Client: The target is TBC1 domain family member 25 from Passeriformes, possibly just one domain of it, and the binder is an 83-residue minibinder.

Target sequence: MAAAAGGGVSPGGGAALEEESEVVRVRVKKSEGQQPPEFRSFAVDPQITSLDVLQHILARAFDLQGKKSFSLSFAARDGQGQDTFVPLLSDSDLVTAFTWARPILRLRLDVRNPPESE

Starting binder: MKISEVEKYIKELPKEVREIGLRYVKENPEVFLDALKLNPVEKIGKNAKGKYAHVQLELEKGKLLDINIYLKGTVKVQKIELQ

The predicted pose of the binder on its target:
Amino acid sequence: MAAAAGGGVSPGGGAALEEESEVVRVRVKKSEGQQPPEFRSFAVDPQITSLDVLQHILARAFDLQGKKSFSLSFAARDGQGQDTFVPLLSDSDLVTAFTWARPILRLRLDVRNPPESE
Amino acid sequence: MKISEVEKYIKELPKEVREIGLRYVKENPEVFLDALKLNPVEKIGKNAKGKYAHVQLELEKGKLLDINIYLKGTVKVQKIELQ
């Protein structure tokens, strides 16, 4: 821990109680057609991060505002030790994902582009 | 960014959260002054904690601030640092 050297003022104790500010680190792999995969990570508070909030963060992280649709899934390890991806379709799914993720929640974001000419 | 632009945005939110949001801006003006812009997001959401108004700021490149203003009167804030 870095010690403060400047003013030398330390607030007295009394607010040392642990608040429920537990964060979960999320690592997301974006897949979009034949583009190279793109990775982003960030930490969120599961108490306030609903699926719609998560989607807003991801839209900004990958510059996906508006028109693009995408699907989300999270990595789960099955009984054979293989990774499987479970769709994230509801807040209940997200709570499950947060609960079972060790310190890191691994997500896959698949961008679905509509067909375009040229 | 300008406080007046943030206040205009908050004044378009439901009446129940408007006063709570304006108070938050008044008590934390530096957060908004130092921010680059408001990001367009759906203003109203709902989760297990209840119905809320959502405000998202871009603080600087790669840093977001998500503000949920709940109808019950609480404000929950998280800073997102994209890596």

What is the site like?

Consultant: On the target, a strand carrying F42 and V44 leads into a loop with D45, I48, T49 and S50, then a helix presenting D52, V53, H56, I57 and R60. The binder meets this surface mainly with its four strands. All structures and binding effects here are predictions, and none is measured.

Client: The first step changes the binder's K to R at position 76 and Q to K at position 83. What happens?

Consultant: The pair ranks about level with the start, which remains the template, the design that mutations build on. Arginine rests against the target's I48 as lysine does. K83 loses glutamine's hydrogen bond to the target's R25 but keeps the backbone pairing with S41, which needs no particular side chain.

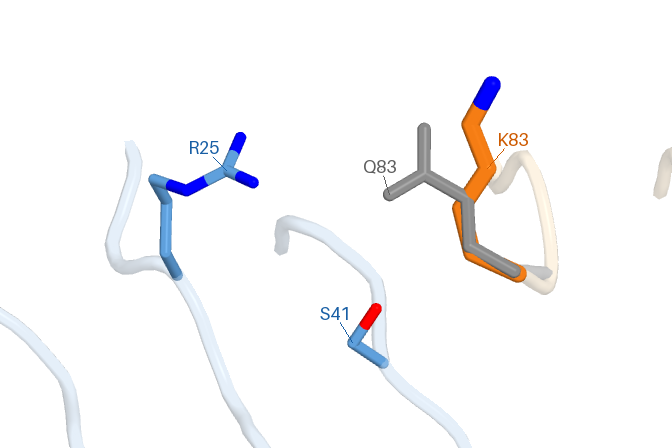
Q to K at position 83 near the target's R25 and S41, with the old side chain gray, the new one orange and target residues blue. These views use one predicted model apiece and draw its polar contacts as dashes; only those that persist from model to model count as bonds in the text.

Client: What about H to N at position 54?

Consultant: There is no real predicted change, so the template stays. On the second strand, histidine touches the target's V53 and H56 and hydrogen-bonds to the latter. The smaller asparagine keeps only V53. The binder's Q56 picks up contact with H56, perhaps compensating, while its N39 leaves the target's R60.

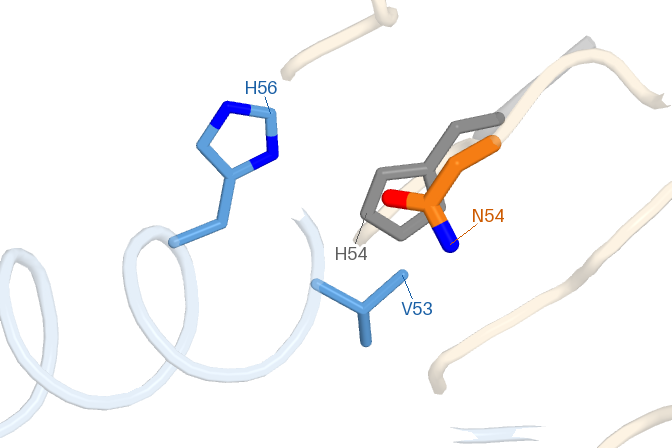
H to N at position 54, with the target's V53 and H56.

Client: And V to Q at position 41, with Q to F at position 78?

Consultant: That ranks far worse and yields no reliable binding pose. In the template, the binder's V41 leans on the target's H56. Its Q78, on the fourth strand, lies against I48 and hydrogen-bonds to T49 and the backbone of D45. Phenylalanine cannot make those bonds, but either mutation could be responsible.

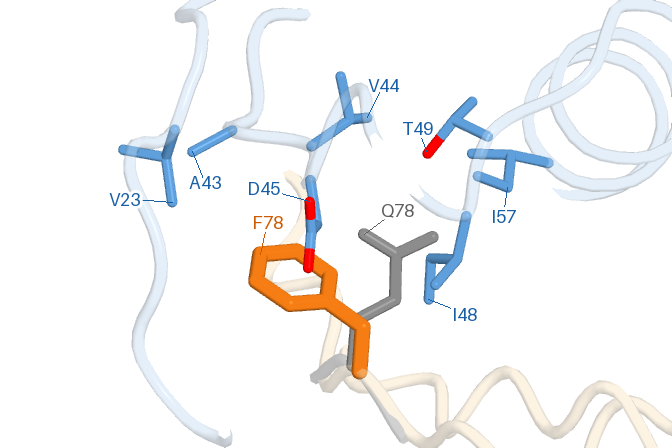
Q to F at position 78, among the target's V44, D45, I48 and T49.

Client: How does Q to K at position 78 fare alone?

Consultant: It is a large predicted loss, with no dependable placement of the binder. Glutamine's neutral amide can both donate and accept hydrogen bonds, whereas lysine is charged and only donates. I infer that the target's loop around D45 and T49 prefers the amide.

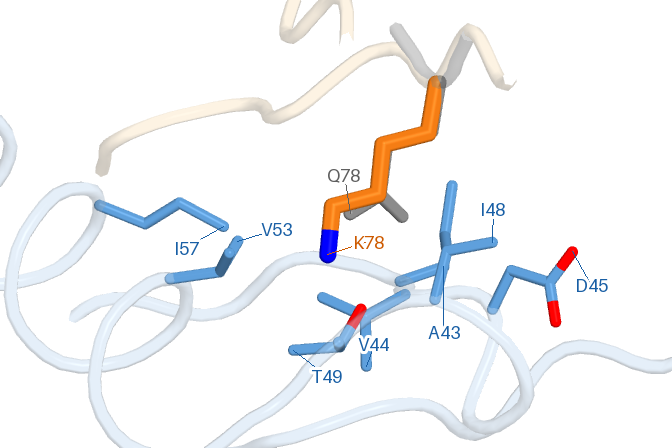
Q to K at position 78, overlaid on the template's pose near the target's D45, I48 and T49.

Client: Take N to E at position 47 and Q to E at position 78.

Consultant: Together they underperform badly in silico, leaving the pose uncertain. The template's N47 is a loop residue touching the target's S50. Glutamate at 78 has glutamine's shape, but lacks its donor and would bring negative charge near the target's D45. That is a plausible cause, though position 47 may contribute.

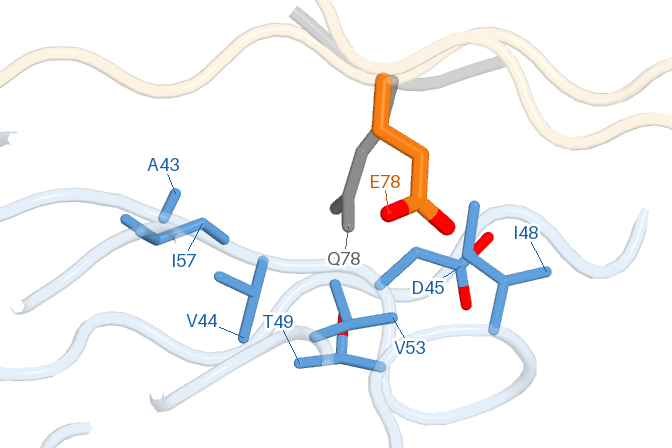
Q to E at position 78, overlaid on the template's pose near the target's D45, I48 and T49.

Client: What does Q to L at position 78 do?

Consultant: It is expected to hurt greatly, and no convincing complex emerges. Leucine could in principle cover the target's I48, but offers no hydrogen bonds to T49 or D45. Hydrophobic contact alone seems insufficient here.

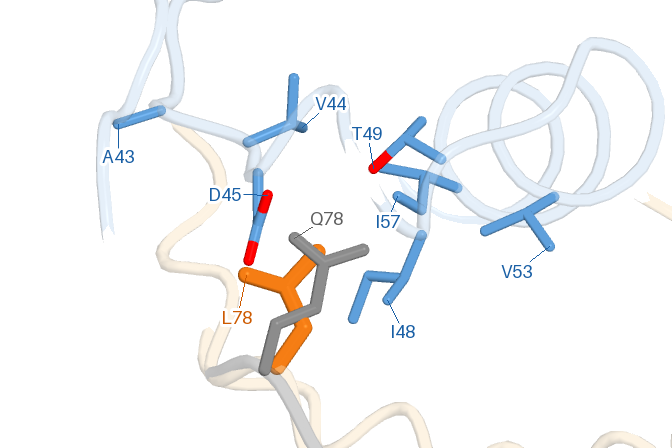
Q to L at position 78, overlaid on the template's pose near the target's D45, I48 and T49.

Client: And K to R at position 76 by itself?

Consultant: It ranks about the same and is not kept. Arginine preserves the contact with the target's I48 and adds a hydrogen bond to Q47. The bond brings no evident benefit, possibly because water serves those groups equally well.

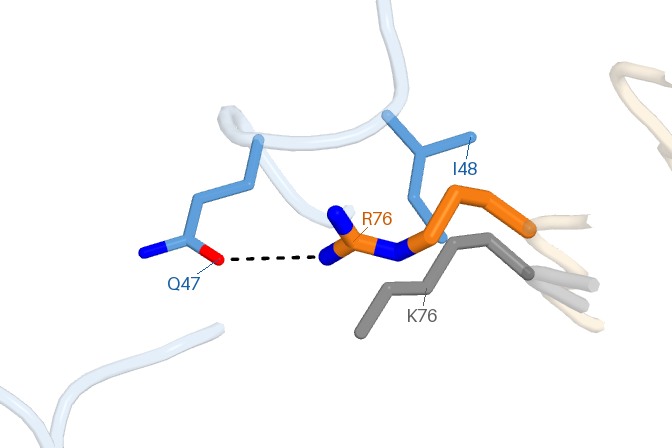
K to R at position 76, with the target's Q47 and I48.

Client: How about Y to F at position 70?

Consultant: The predicted effect is neutral, and tyrosine stays. On the third strand it only grazes the target's I48, and phenylalanine makes no consistent contact. The hydroxyl appears to matter little.

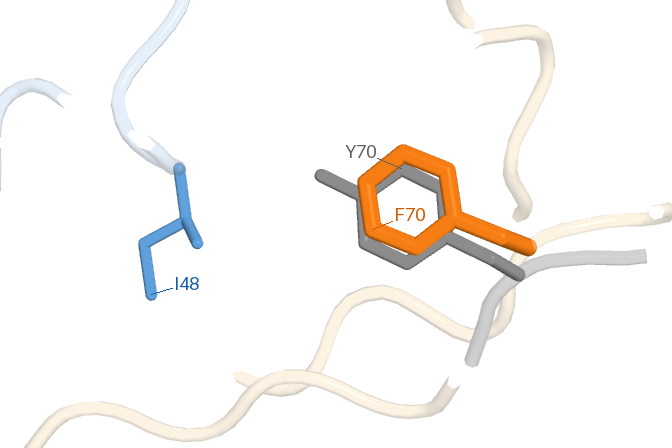
Y to F at position 70, with the target's I48.

Client: Next are V to G at position 77 and I to Y at position 80.

Consultant: These rank far worse, without a trustworthy pose. The binder's I80 sits against a hydrophobic patch formed by the target's F42, V44 and I57, where tyrosine may be too bulky. V77 hardly reaches the target's I48, but glycine could loosen the fourth strand, so the blame is unresolved.

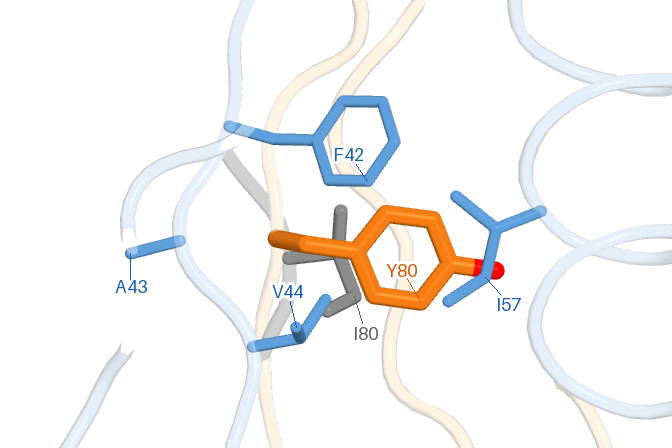
I to Y at position 80, overlaid on the template's pose near the target's F42, V44 and I57.

Client: What if I to Y at position 80 comes with N to M at position 39?

Consultant: Again the predicted loss is large and the binder's placement unclear. The template's N39, on the first strand, touches the target's R60. Tyrosine is common to both steps, which strengthens the suspicion that it crowds the hydrophobic patch, although neither step isolates it.

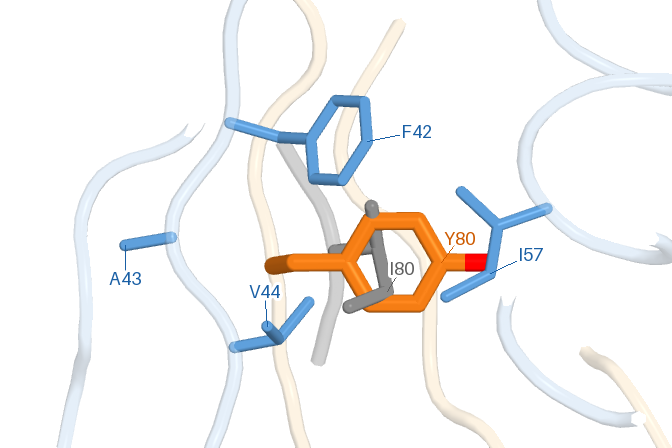
I to Y at position 80, with the target's F42, A43, V44 and I57.

Client: And Q to P at position 78 with I to V at position 80?

Consultant: This variant underperforms severely in silico, with no settled pose. Proline removes the amide that bonds to the target's D45 and T49, and tends to disrupt strands. Valine would reach less far toward I57. Given the other results at 78, proline might suffice, so valine cannot be judged.

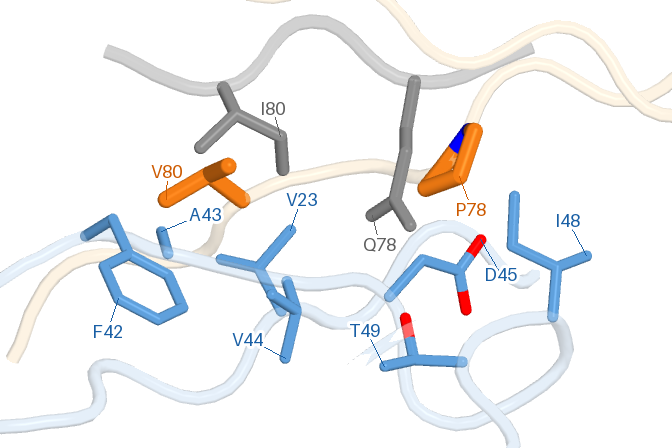
Q to P at position 78 and I to V at position 80, overlaid on the template's pose near the target's F42, V44, D45 and T49.

Client: What comes of P to A at position 40 and I to L at position 80?

Consultant: The pair outperforms the start in silico and becomes the template. Proline only brushes the target's R60, while alanine settles against H56, a contact the binder's V41 gives up. L80 keeps I57 but no longer engages the target's F42 or V44. Elsewhere, the binder's E58 forms a salt bridge with R60, its Q56 meets H56 and its D66 meets V53. The sheet seems to sit differently against the helix, but neither mutation can take sole credit.

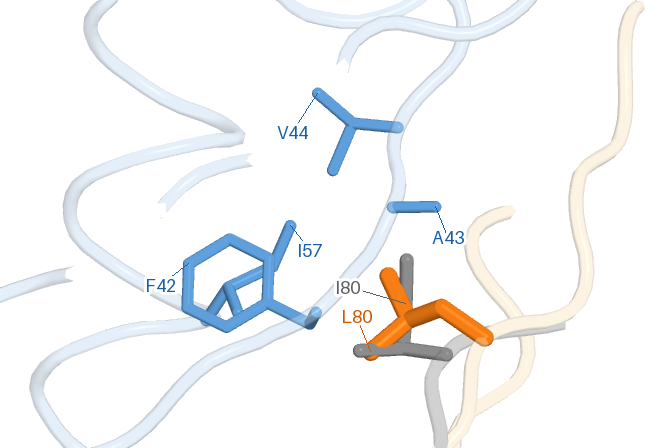
I to L at position 80, with the target's F42, V44 and I57.

Client: On that template, how does E to F at position 42 do?

Consultant: It ranks about level and is not adopted. The first-strand glutamate lies near the target's D52, a like charge. Phenylalanine removes that pairing and touches D52 and H56, while the binder's Q78 gains contact with V44. However, the binder's H54 loses its contact and hydrogen bond with H56, so the effects may cancel.

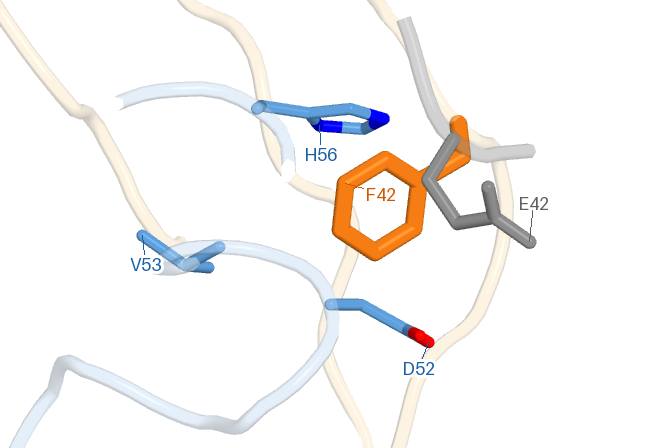
E to F at position 42, with the target's D52, V53 and H56.

Client: And Y to Q at position 52 with L to E at position 64?

Consultant: They are expected to hurt a great deal, and no pose is credible. In the template, the binder's Y52 hydrogen-bonds to the target's S50, and its L64 lies against I57 and R60. Glutamine may not reach S50, and glutamate would put charge beside hydrophobic I57. Either could explain it.

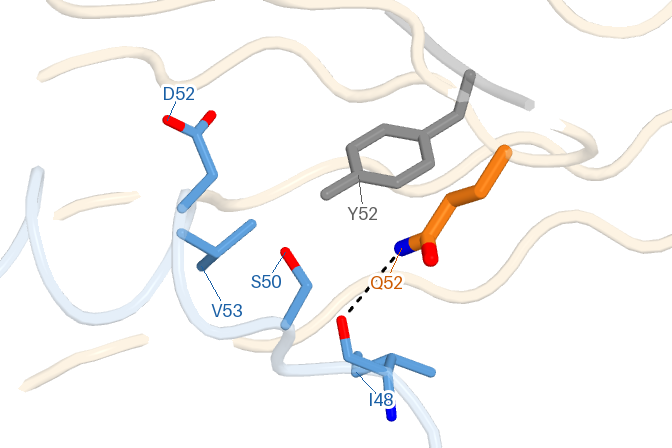
Y to Q at position 52, with the target's I48, S50, D52 and V53.

Client: What of N to I at position 39 and V to H at position 77?

Consultant: The result is a large predicted loss, with no well-defined complex. Isoleucine would remove a polar group beside the target's R60, and histidine replaces a strand-favoring valine that scarcely meets I48. These modest contacts do not explain so large a drop.

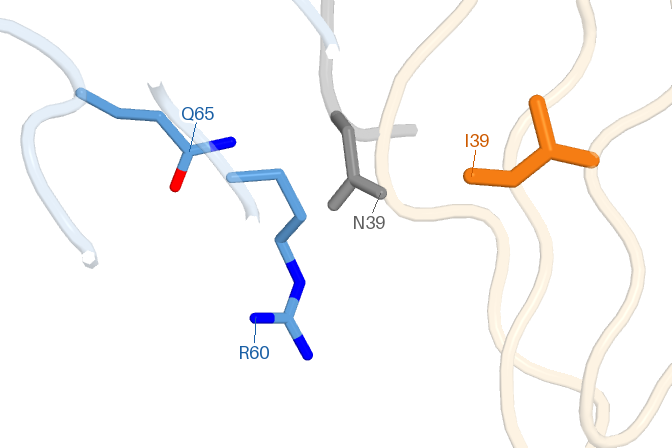
N to I at position 39, overlaid on the template's pose near the target's R60 and Q65.

Client: How does E to L at position 42 compare?

Consultant: It ranks better and becomes the template. Leucine rests against the target's D52 without glutamate's negative charge, although the binder's L64 loses touch with I57. Phenylalanine also removes the charge without a predicted gain, so size probably matters too: leucine leaves the binder's H54 bonded to the target's H56.

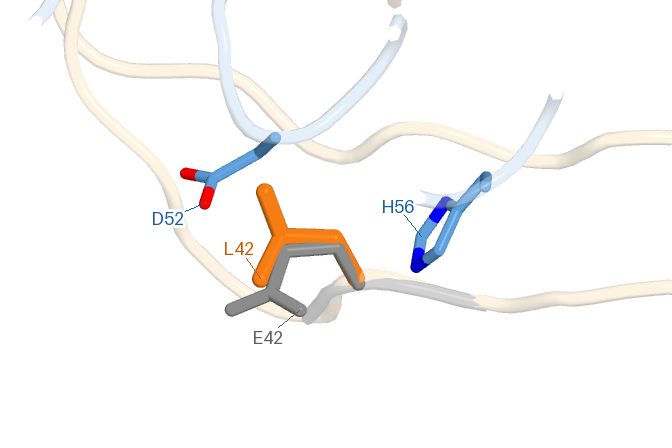
E to L at position 42 near the target's D52 and H56, with the old binder overlaid on the new pose.

Client: And G to H at position 45 with Q to N at position 83?

Consultant: That underperforms in silico and is set aside. Glycine has no stable target contact, whereas histidine hydrogen-bonds to the target's D52. The shorter N83 keeps the backbone pairing with S41 but loses the bonds to R25 and R40. The binder's L42 gains H56 and its L64 regains I57, while its H54 parts from H56. The losses may outweigh the additions, but the two mutations cannot be separated.

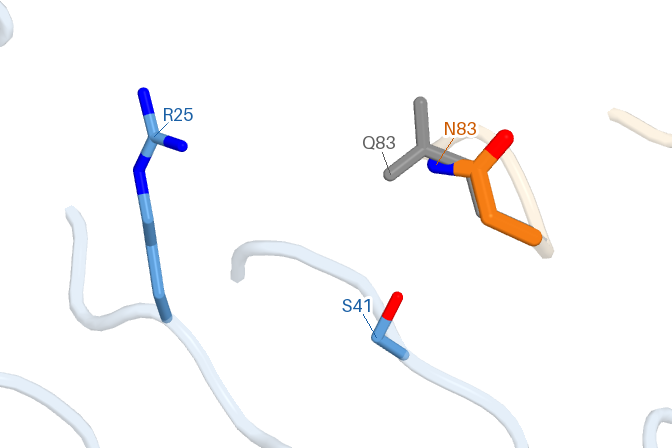
Q to N at position 83, with the target's R25 and S41.

Client: What about Q to V at position 78?

Consultant: Valine ranks far worse, with no reliable pose. The template's glutamine touches the target's V44 and I48 and bonds to D45 and T49. Valine suits a strand but is short and nonpolar, which again points to a need for the amide.

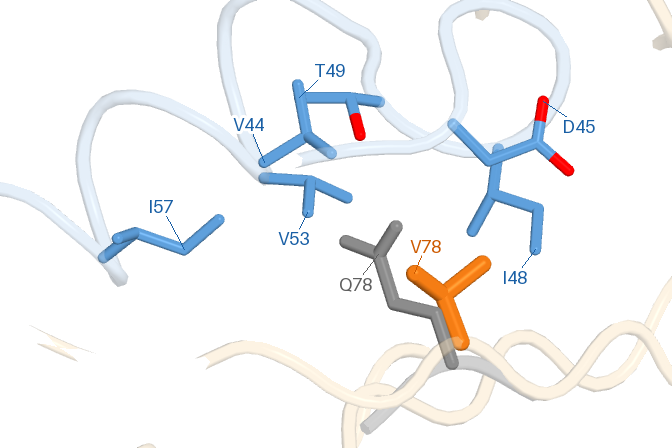
Q to V at position 78, overlaid on the template's pose near the target's V44, D45, I48 and T49.

Client: Which design comes out best?

Consultant: The one carrying P to A at position 40, E to L at position 42 and I to L at position 80. It ranks far better than the start, and its interface is confidently predicted.

Final binder: MKISEVEKYIKELPKEVREIGLRYVKENPEVFLDALKLNAVLKIGKNAKGKYAHVQLELEKGKLLDINIYLKGTVKVQKLELQ

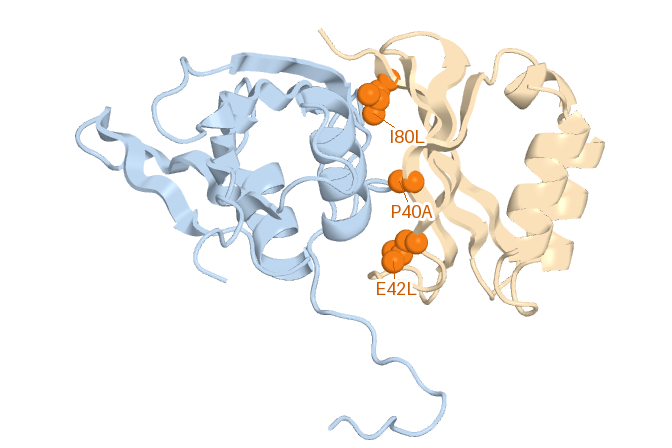
The whole final complex, with the target pale blue, the binder pale orange and side chains that differ from the start as orange spheres.

Client: So what does this target want from a binder?

Consultant: Above all, the predictions favor glutamine at binder position 78, bonding to the target's T49 and D45 backbone. They favor aliphatic side chains at 80 and 82, with leucines covering the target's I57, F42 and A61. Along the target's helix, they favor an uncharged, medium-sized residue at 42 beside D52, and the best design has alanine at 40 against H56, with E58 and L64 meeting R60. The binder's Y52 bonds to S50 and its last residue pairs with the backbone of S41, while positions 54, 70 and 76 tolerate the substitutions tried.

The predictions argue against replacing Q78 or leaving an acid beside D52. Tyrosine at 80 and changes at 39, 52, 64 or 77 deserve caution, though the evidence comes only from paired mutations. An extra hydrogen bond does not by itself guarantee a predicted gain.